The target was a glycosyltransferase from the bacterial candidate phyla.

Target sequence: MEESLSLIQGSIENKTPSTLFHLSVDCVCIASSDKELDGIYRKSTLVLPDGMLLVWTSRLLGTPLKEKISGPDLLPKICEMSAKKDYRIFLLGGREGVAEKAARVLQNRYKGLKIAGYSHGYFNKEGAENSRVIETIRDKKPDILVVAFGTPLQEKWIFNNLDSFNLPLCCIGVGAAIDFISGNIQRAPEWMQKNGLEWLFRLVSEPGRLWKRYLVKDMKFFYLILRHIIDKKKIYL

Starting minibinder sequence: SSMDENLKKFKKALDKRIEKVELERLNDAIERVKIMLEFIKEFKDFVDGADERIEFYEKLIKLLESFREKVKEYKASQ

Predicted complex (target, then binder):
């Protein structure tokens, strides 16, 4: 955790644009059949392990990852750091009103936190609506842009618009973290997180959304992890 | 133990959702938990607290298999 925060701080202080994503087992499965997403992870400044199974596998292969860090784990820590360092955050994602609610929750929790702006994520990513969102971000001049569209949409959107921001932005894809912080979605208990069972909690809580994705791809999981970790060019951390 | 208490709470959560559960998806979830258990058993030296986690996963599988029988009975009554 601390090393990730130090890297983010360094990129902001040096005015160096950066990208940060979270890699879960399911993200690896998606990237196995999506060469654009695989390329984005390889070109990203930092890719953090999201889930204990990925951490355990890394130890097995002699390239130990330090700890699991999901978007919901990282976002509160970034906000705490940003309040102390006077960094400005823009929250992008969720349905109408969700990012605003998350901003209020975070500002109440972390005194002095500056939310430069917020916007919902249900706009047309091609055309005038997208251009207007980019202009808003440029005008607000955040140090950190938090994008919560989910995988692979958030990774592709950040990468495809990176040159258009014209700011030394730290862009972070956080999946459902804005929804969790707003209280719109309940997060798995800590014991499930520590045992690599957060996917099971989500299946119980959101049965229609994730079933096929998690369950159909489990046999590919082992093969793809081995390929990505053994191939030192594909090790993201 | 806290392991047994956590499993009891999870069982209650599952029972409340019995009407919405699809058997095919439950079978796939059980299979995924079994694959994770076999990973932990095979590679114990690389998993912190592996023995406690194995015990937990074995109890979880029994809980899920018992729940599957409840789902089958519920659907047979519909």
């Amino acid at each position: 955790m601390e090393e990730s925060l130090s890297l983010i701080q360094g990129s902001i202080e040096n005015k160096t644009p950066s990208t940060l994503f979270h890699l879960s087992v399911d993200c690896v499965c998606i990237a196995s059949s999506d060469k654009e997403l695989d390329g984005i992870y390889r070109k990203s400044t930092l890719v953090l392990p999201d889930g204990m199974l990925l951490v355990w596998t890394s130890r097995l292969l002699g390239t130990p990852l330090k700890e699991k860090i999901s978007g919901p784990d990282l976002l509160p820590k970034i906000c705490e750091m940003s309040a102390k360092k006077d960094y400005r955050i823009f929250l992008l994602g969720g349905r109408e009103g969700v990012a605003e609610k998350a901003a209020r929750v975070l500002q109440n929790r972390y005194k002095g936190l500056k939310i430069a702006g917020y916007s919902h994520g249900y706009f047309n990513k091609e055309g005038a609506e997208n251009s207007r969102v980019i202009e808003t971000i440029r005008d607000k001049k955040p140090d950190i842009l938090v994008v919560a569209f989910g995988t692979p949409l958030q990774e592709k959107w950040i990468f495809n618009n990176l040159d258009s921001f014209n700011l030394p932005l730290c862009c972070i894809g956080v999946g459902a973290a804005i929804d969790f912080i707003s209280g719109n979605i309940q997060r798995a208990p800590e014991w499930m997180q520590k045992n690599g069972l957060e996917w099971l909690f989500r299946l119980v809580s959101e049965p229609g959304r994730l079933w096929k994705r998690y369950l159909v791809k489990d046999m590919k999981f082992f093969y793809l992890i081995l390929r990505h970790i053994i191939d030192k060019k594909k090790i993201y951390l | 133990s806290s392991m047994d208490e956590n499993l009891k709470k999870f069982k209650k959560a599952l029972d409340k959702r019995i009407e919405k559960v699809e058997l095919e998806r439950l079978n796939d979830a059980i299979e995924r938990v079994k694959i994770m258990l076999e990973f932990i058993k095979e590679f114990k030296d690389f998993v912190d607290g592996a023995d406690e986690r194995i015990e937990f996963y074995e109890k979880l599988i029994k809980l899920l298999e018992s729940f599957r029988e409840k789902v089958k009975e519920y659907k047979a009554s519909q």

All structures and changes in binding described here were predicted, and none was measured.

The first design carried R25->E, D28->Q and F39->I in binder helix 2. On the target, R25 had touched W211 and hydrogen-bonded to the P207 backbone, D28 had met L215, and F39 had rested against L53 and W56. Following these mutations, the binder was predicted to bind more tightly, and it became the incumbent, the basis for further mutation. E25 kept target W211, Q28 moved to V216, and I39 turned to Y223 and L226. Binder F43 also shifted from target L60 to L226 and R227, suggesting that the smaller isoleucine let the helix settle differently.

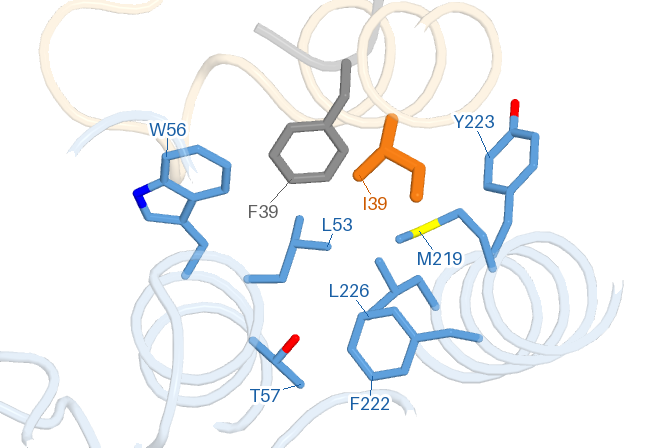
F39->I, with the old side chain in gray, the new one in orange, and target residues including L53, W56, Y223 and L226 in blue. Only one of the repeated predictions is pictured each time, with dashes for its possible hydrogen bonds; the text follows the consensus of the predictions, so the two can differ.

Design 2 combined Q28->I and R32->S with F56->M in helix 3. Q28 had touched target V216, R32 had formed a salt bridge with D26 while lying along W199, L215 and M219, and F56 had met W191, N195 and L197. Predicted binding was about the same, and the incumbent stayed. S32 lost the bridge, but I28 reached target K212 and L215 and binder E25 paired with K212, perhaps in compensation.

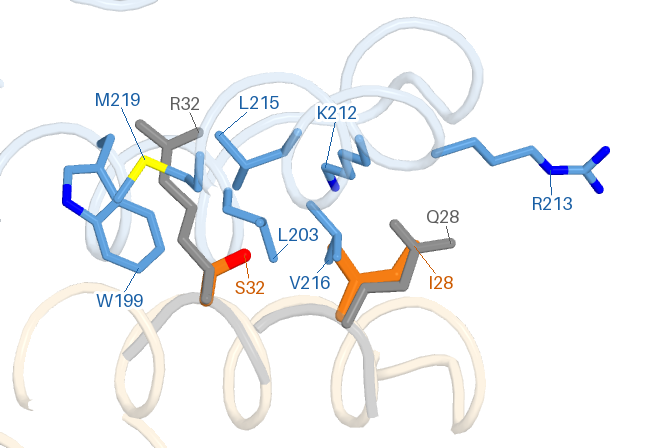
R32->S and Q28->I beside target W199, K212, L215, V216 and M219.

Design 3 introduced D48->Q in a loop and Y57->Q and L64->F in helix 3. D48 had paired with target R59, Y57 had touched L197 and hydrogen-bonded to the N195 backbone, and L64 had grazed L200. With these applied, modelled binding was greatly reduced, and they were discarded. The binder could not be placed reliably, possibly because two polar anchors had been altered together.

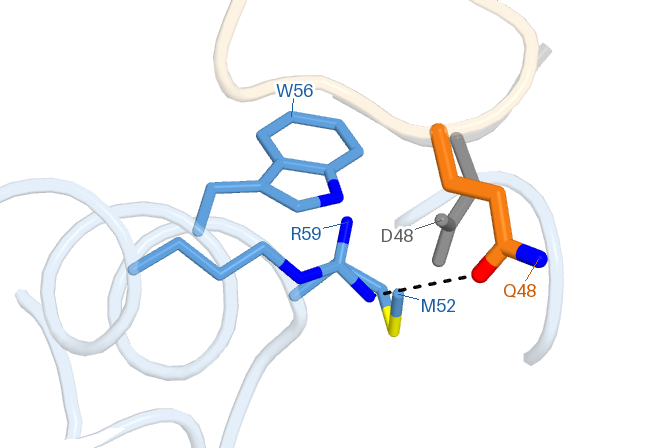
D48->Q near target M52, W56 and R59.

Design 4 joined R17->F in helix 1 to M36->V and F43->L in helix 2. R17 had hydrogen-bonded to the target V204 backbone, M36 had contacted G196, W199 and M219, and F43 had sat among Y223, L226, R227 and I230. In the prediction, the set disfavored complex formation, and it was dropped. F17 lost the hydrogen bond, V36 only brushed the target, and L43 shifted toward W56 and L60. The shorter helix 2 side chains may have left hydrophobic surface uncovered.

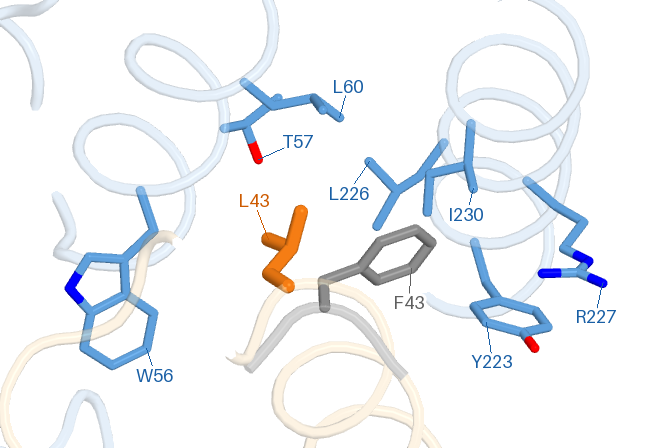
F43->L among target W56, L60, Y223 and L226.

Design 5 made F43->Y alone, adding a hydroxyl to the ring beside target Y223, L226, R227 and I230. The predicted effect was weaker binding, so the incumbent stood. Of those partners Y43 kept only I230, while adding L60. The hydroxyl may have displaced the ring in this particular background.

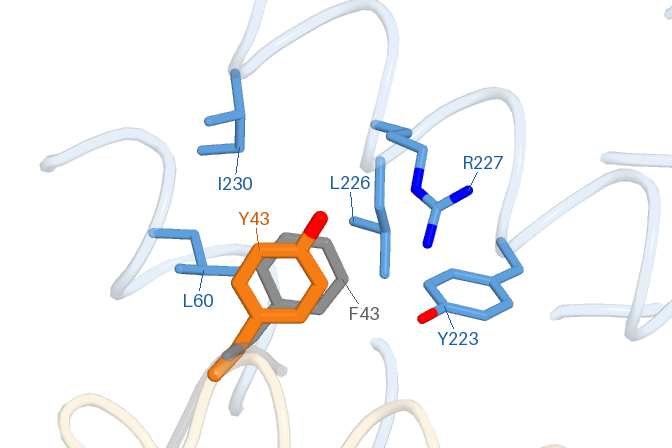
F43->Y beside target L60, Y223, L226, R227 and I230.

Design 6 carried K20->Y in helix 1 and R32->K and F46->I in helix 2. K20 had touched target P207, R32 had bonded to D26 and the L215 backbone, and F46 had covered R59 and L60. Relative to the incumbent, the modelled set seemed to strongly disfavor complex formation and was not kept. Y20 found no stable partner, K32 lost both polar links, and I46 leaned toward target W56. Lysine preserves the charge but probably could not reproduce arginine's reach and multiple hydrogen bonds.

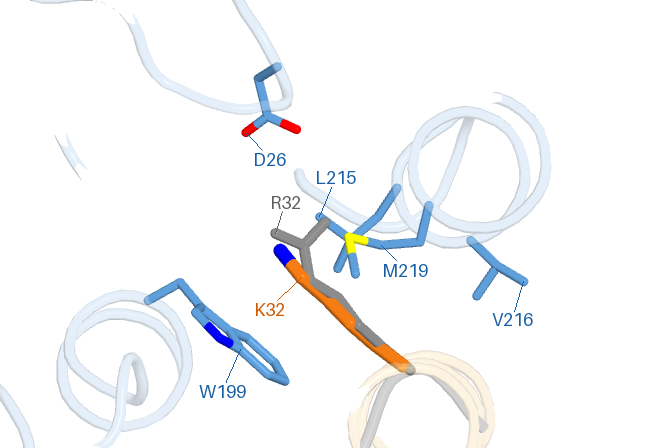
R32->K near target D26, W199, L215 and M219.

Design 7 tested R17->E, where the arginine had lain against target V204, S205 and P207 and bonded to the V204 backbone. Following this mutation, the binder was expected to bind far less tightly, and R17 was retained. No dependable binding mode emerged. The shorter, negative side chain plausibly suited the backbone carbonyls at this target helix end poorly.

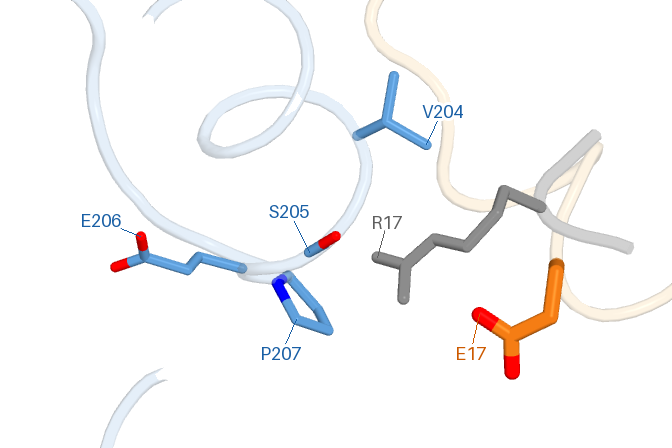
R17->E, with the variant superimposed on the earlier design's pose, near target V204, S205, E206 and P207.

Design 8 combined L14->W in helix 1 with F43->I and D48->F. L14 had touched target V204, F43 the patch around L226, and D48 its salt-bridge partner R59. Computed binding afterward was essentially unchanged, leaving the incumbent in place. W14 spread across target L200, L203 and V204, I43 moved to W56 and T57, and F48 leaned on R59. Added burial, and a new bridge from binder E25 to target K212, may have offset the lost charge pair.

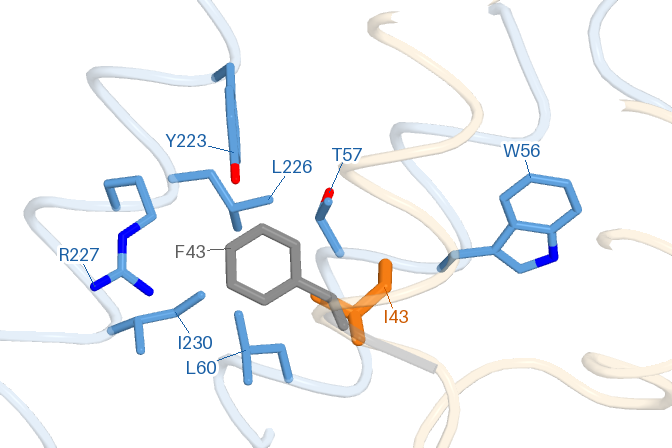
F43->I among target W56, T57, Y223 and L226.

Design 9 comprised E22->D, F43->Y and F56->L. E22, in a loop, had made no lasting contact, F43 had occupied the target's L226 patch, and F56 had touched W191, N195 and L197. With these applied, predicted binding was enhanced, and this became the incumbent. D22 remained free, L56 kept target W191 and N195, and Y43 touched L60, L226 and I230 while hydrogen-bonding to the R227 backbone. Since F43->Y alone had fared worse, the gain presumably required one or both companion mutations.

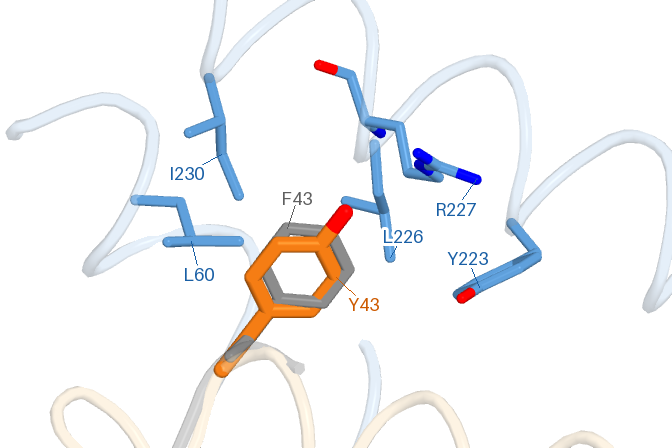
F43->Y with target L60, Y223, L226, R227 and I230.

Design 10 placed E31->D and I39->P in helix 2 and V47->A in the following loop. E31 had paired with target K220, I39 had touched L53 and Y223, and V47 had met W56. The mutations were computed to heavily disfavor complex formation and were rejected. The binder's position was uncertain, perhaps because proline disrupted its main contact helix.

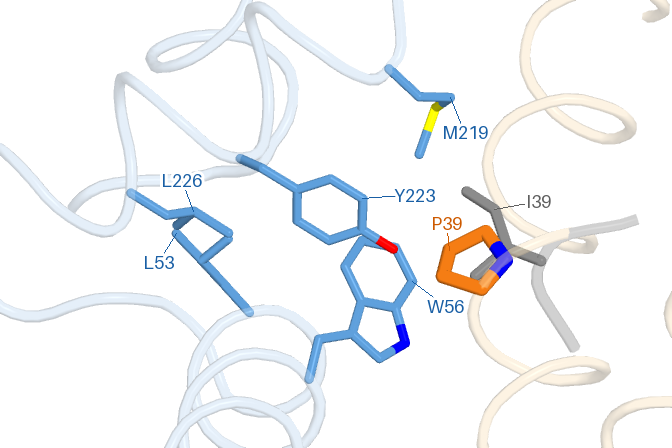
I39->P near target L53, W56 and Y223.

Design 11 carried N6->V in helix 1, R32->I and V47->Y. N6 had touched target W191, R32 had engaged D26, W199 and M219, and V47 had adjoined W56. The expected effect was much weaker binding, and the incumbent held. No trustworthy complex resulted. Isoleucine cannot pair with target D26, but design 2 had absorbed that loss, so it was probably not the whole explanation.

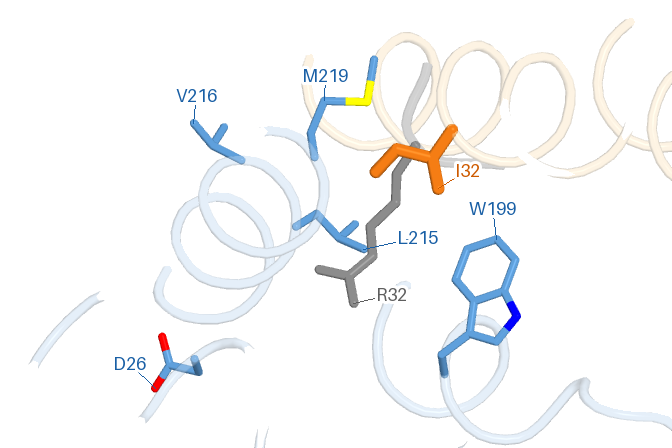
R32->I beside target D26, W199 and M219.

Design 12 made A29->L in helix 2, where alanine had touched target W199. Relative to the incumbent, this seemed to leave modelled complex formation unaffected, and it was not adopted. L29 additionally reached target L200 and L203, while binder F10 lost V204, so the extra bulk may simply have traded one contact for another.

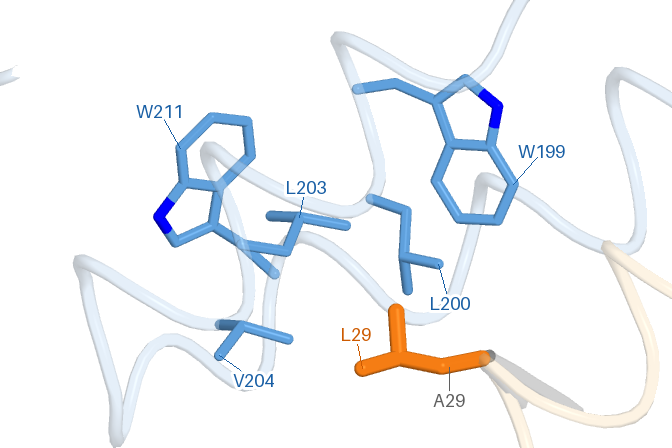
A29->L against target W199, L200, L203 and V204.

Design 13 combined L14->K, F46->L and R53->M, one in each helix. L14 had touched target V204, F46 had covered R59 and L60, and R53 had lain on W56 while hydrogen-bonding to N195 and the K194 backbone. Following these mutations, the binder was predicted to bind much less tightly, and it was set aside. Its placement was unresolved. Charge at a hydrophobic site and removal of the arginine's hydrogen-bond donors were both plausible causes.

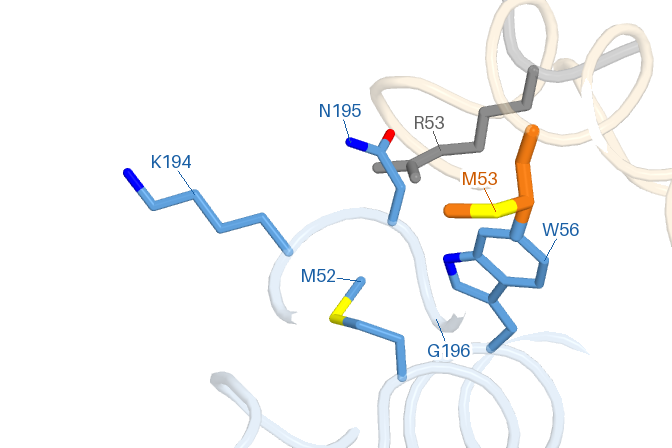
R53->M near target W56, K194 and N195.

Design 14 tested I39->E, where isoleucine had contacted target L53 and Y223. Predicted binding afterward was far weaker, and I39 was kept. E39 made no persistent contact, and the bridge from binder R32 to target D26 disappeared. The cost of burying a carboxylate likely pushed the helix out of position.

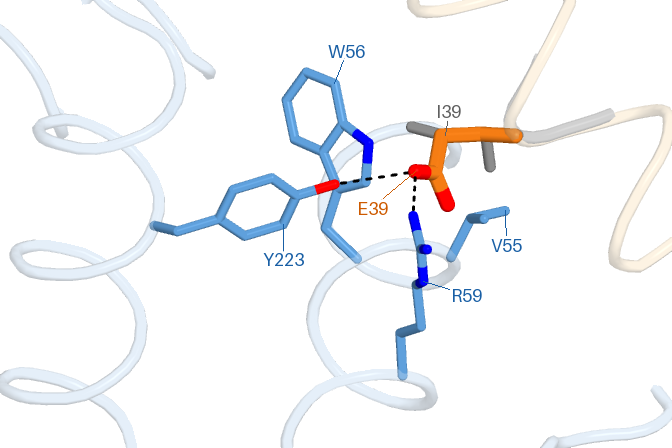
I39->E, with the old binder superimposed on the new pose, near target V55, W56, R59 and Y223.

Design 15 introduced A13->F at a helix 1 position that had lacked a regular target partner. With it applied, computed binding was enhanced, giving a new incumbent. F13 lay against target F201 and V204, and binder E25 gained a hydrogen bond to the G208 backbone. Covering more hydrophobic surface apparently outweighed losses that included binder R17's hydrogen bond to target V204.

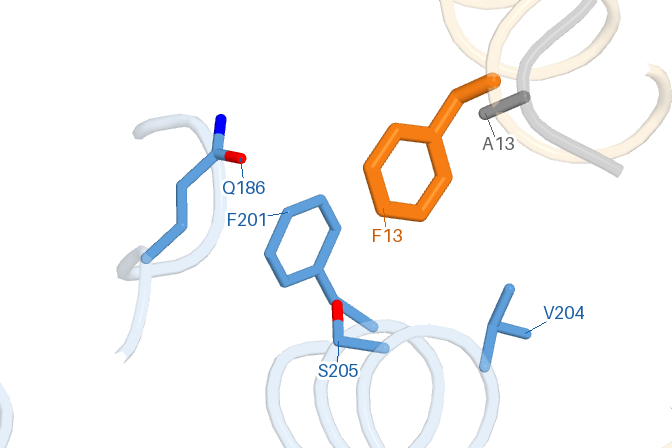
A13->F beside target Q186, F201, V204 and S205.

Design 16 made the reversion Y43->F, where tyrosine had been touching target L60 and I230. The predicted effect was neither stronger nor weaker binding, so Y43 stayed. F43 kept both partners and added target Y223 and L226, suggesting that the hydroxyl was dispensable here.

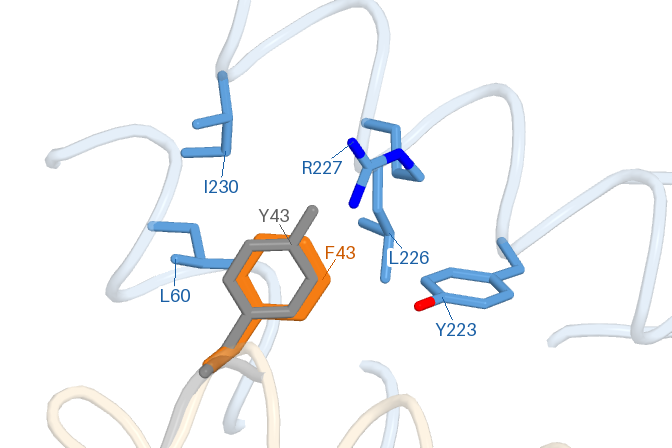
Y43->F among target L60, Y223, L226, R227 and I230.

Design 15 was the best overall, with predicted binding far stronger than at the start and a confidently modelled interface. It carried A13->F, E22->D, R25->E, D28->Q, F39->I, F43->Y and F56->L.

Final sequence: SSMDENLKKFKKFLDKRIEKVDLEELNQAIERVKIMLEIIKEYKDFVDGADERIELYEKLIKLLESFREKVKEYKASQ

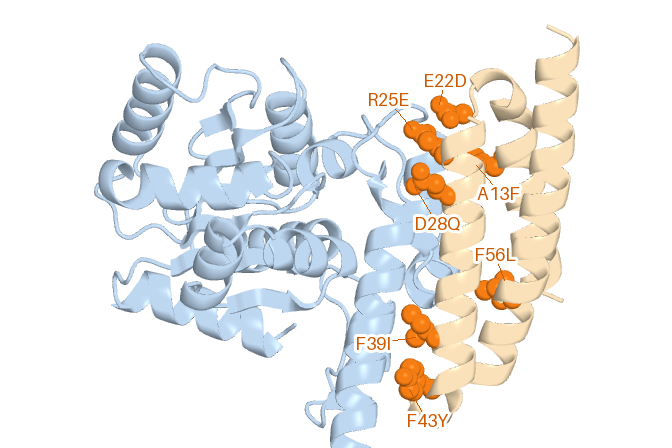
The final complex, with the target in pale blue, the binder in pale orange, and side chains that differ from the start as orange spheres.

Overall, the predictions favored broad hydrophobic coverage of this target. Binder F10, F13 and L14 covered target W191, M192, L200, F201 and V204, with the large ring at 13 providing the only gain traced to a single mutation. Binder M36, I39 and F46 met target W199, M219, L53, Y223 and L60, and position 43 accepted either phenylalanine or tyrosine in the final background. The favored designs also kept arginine at binder position 17 and polar links from binder R32 to target D26, D48 to R59, and R53 and Y57 to N195, although those links were never tested singly. The predictions argued most directly against glutamate at binder positions 17 and 39 and, from combined mutations only, against proline within helix 2 or removing polar anchors without compensating contacts.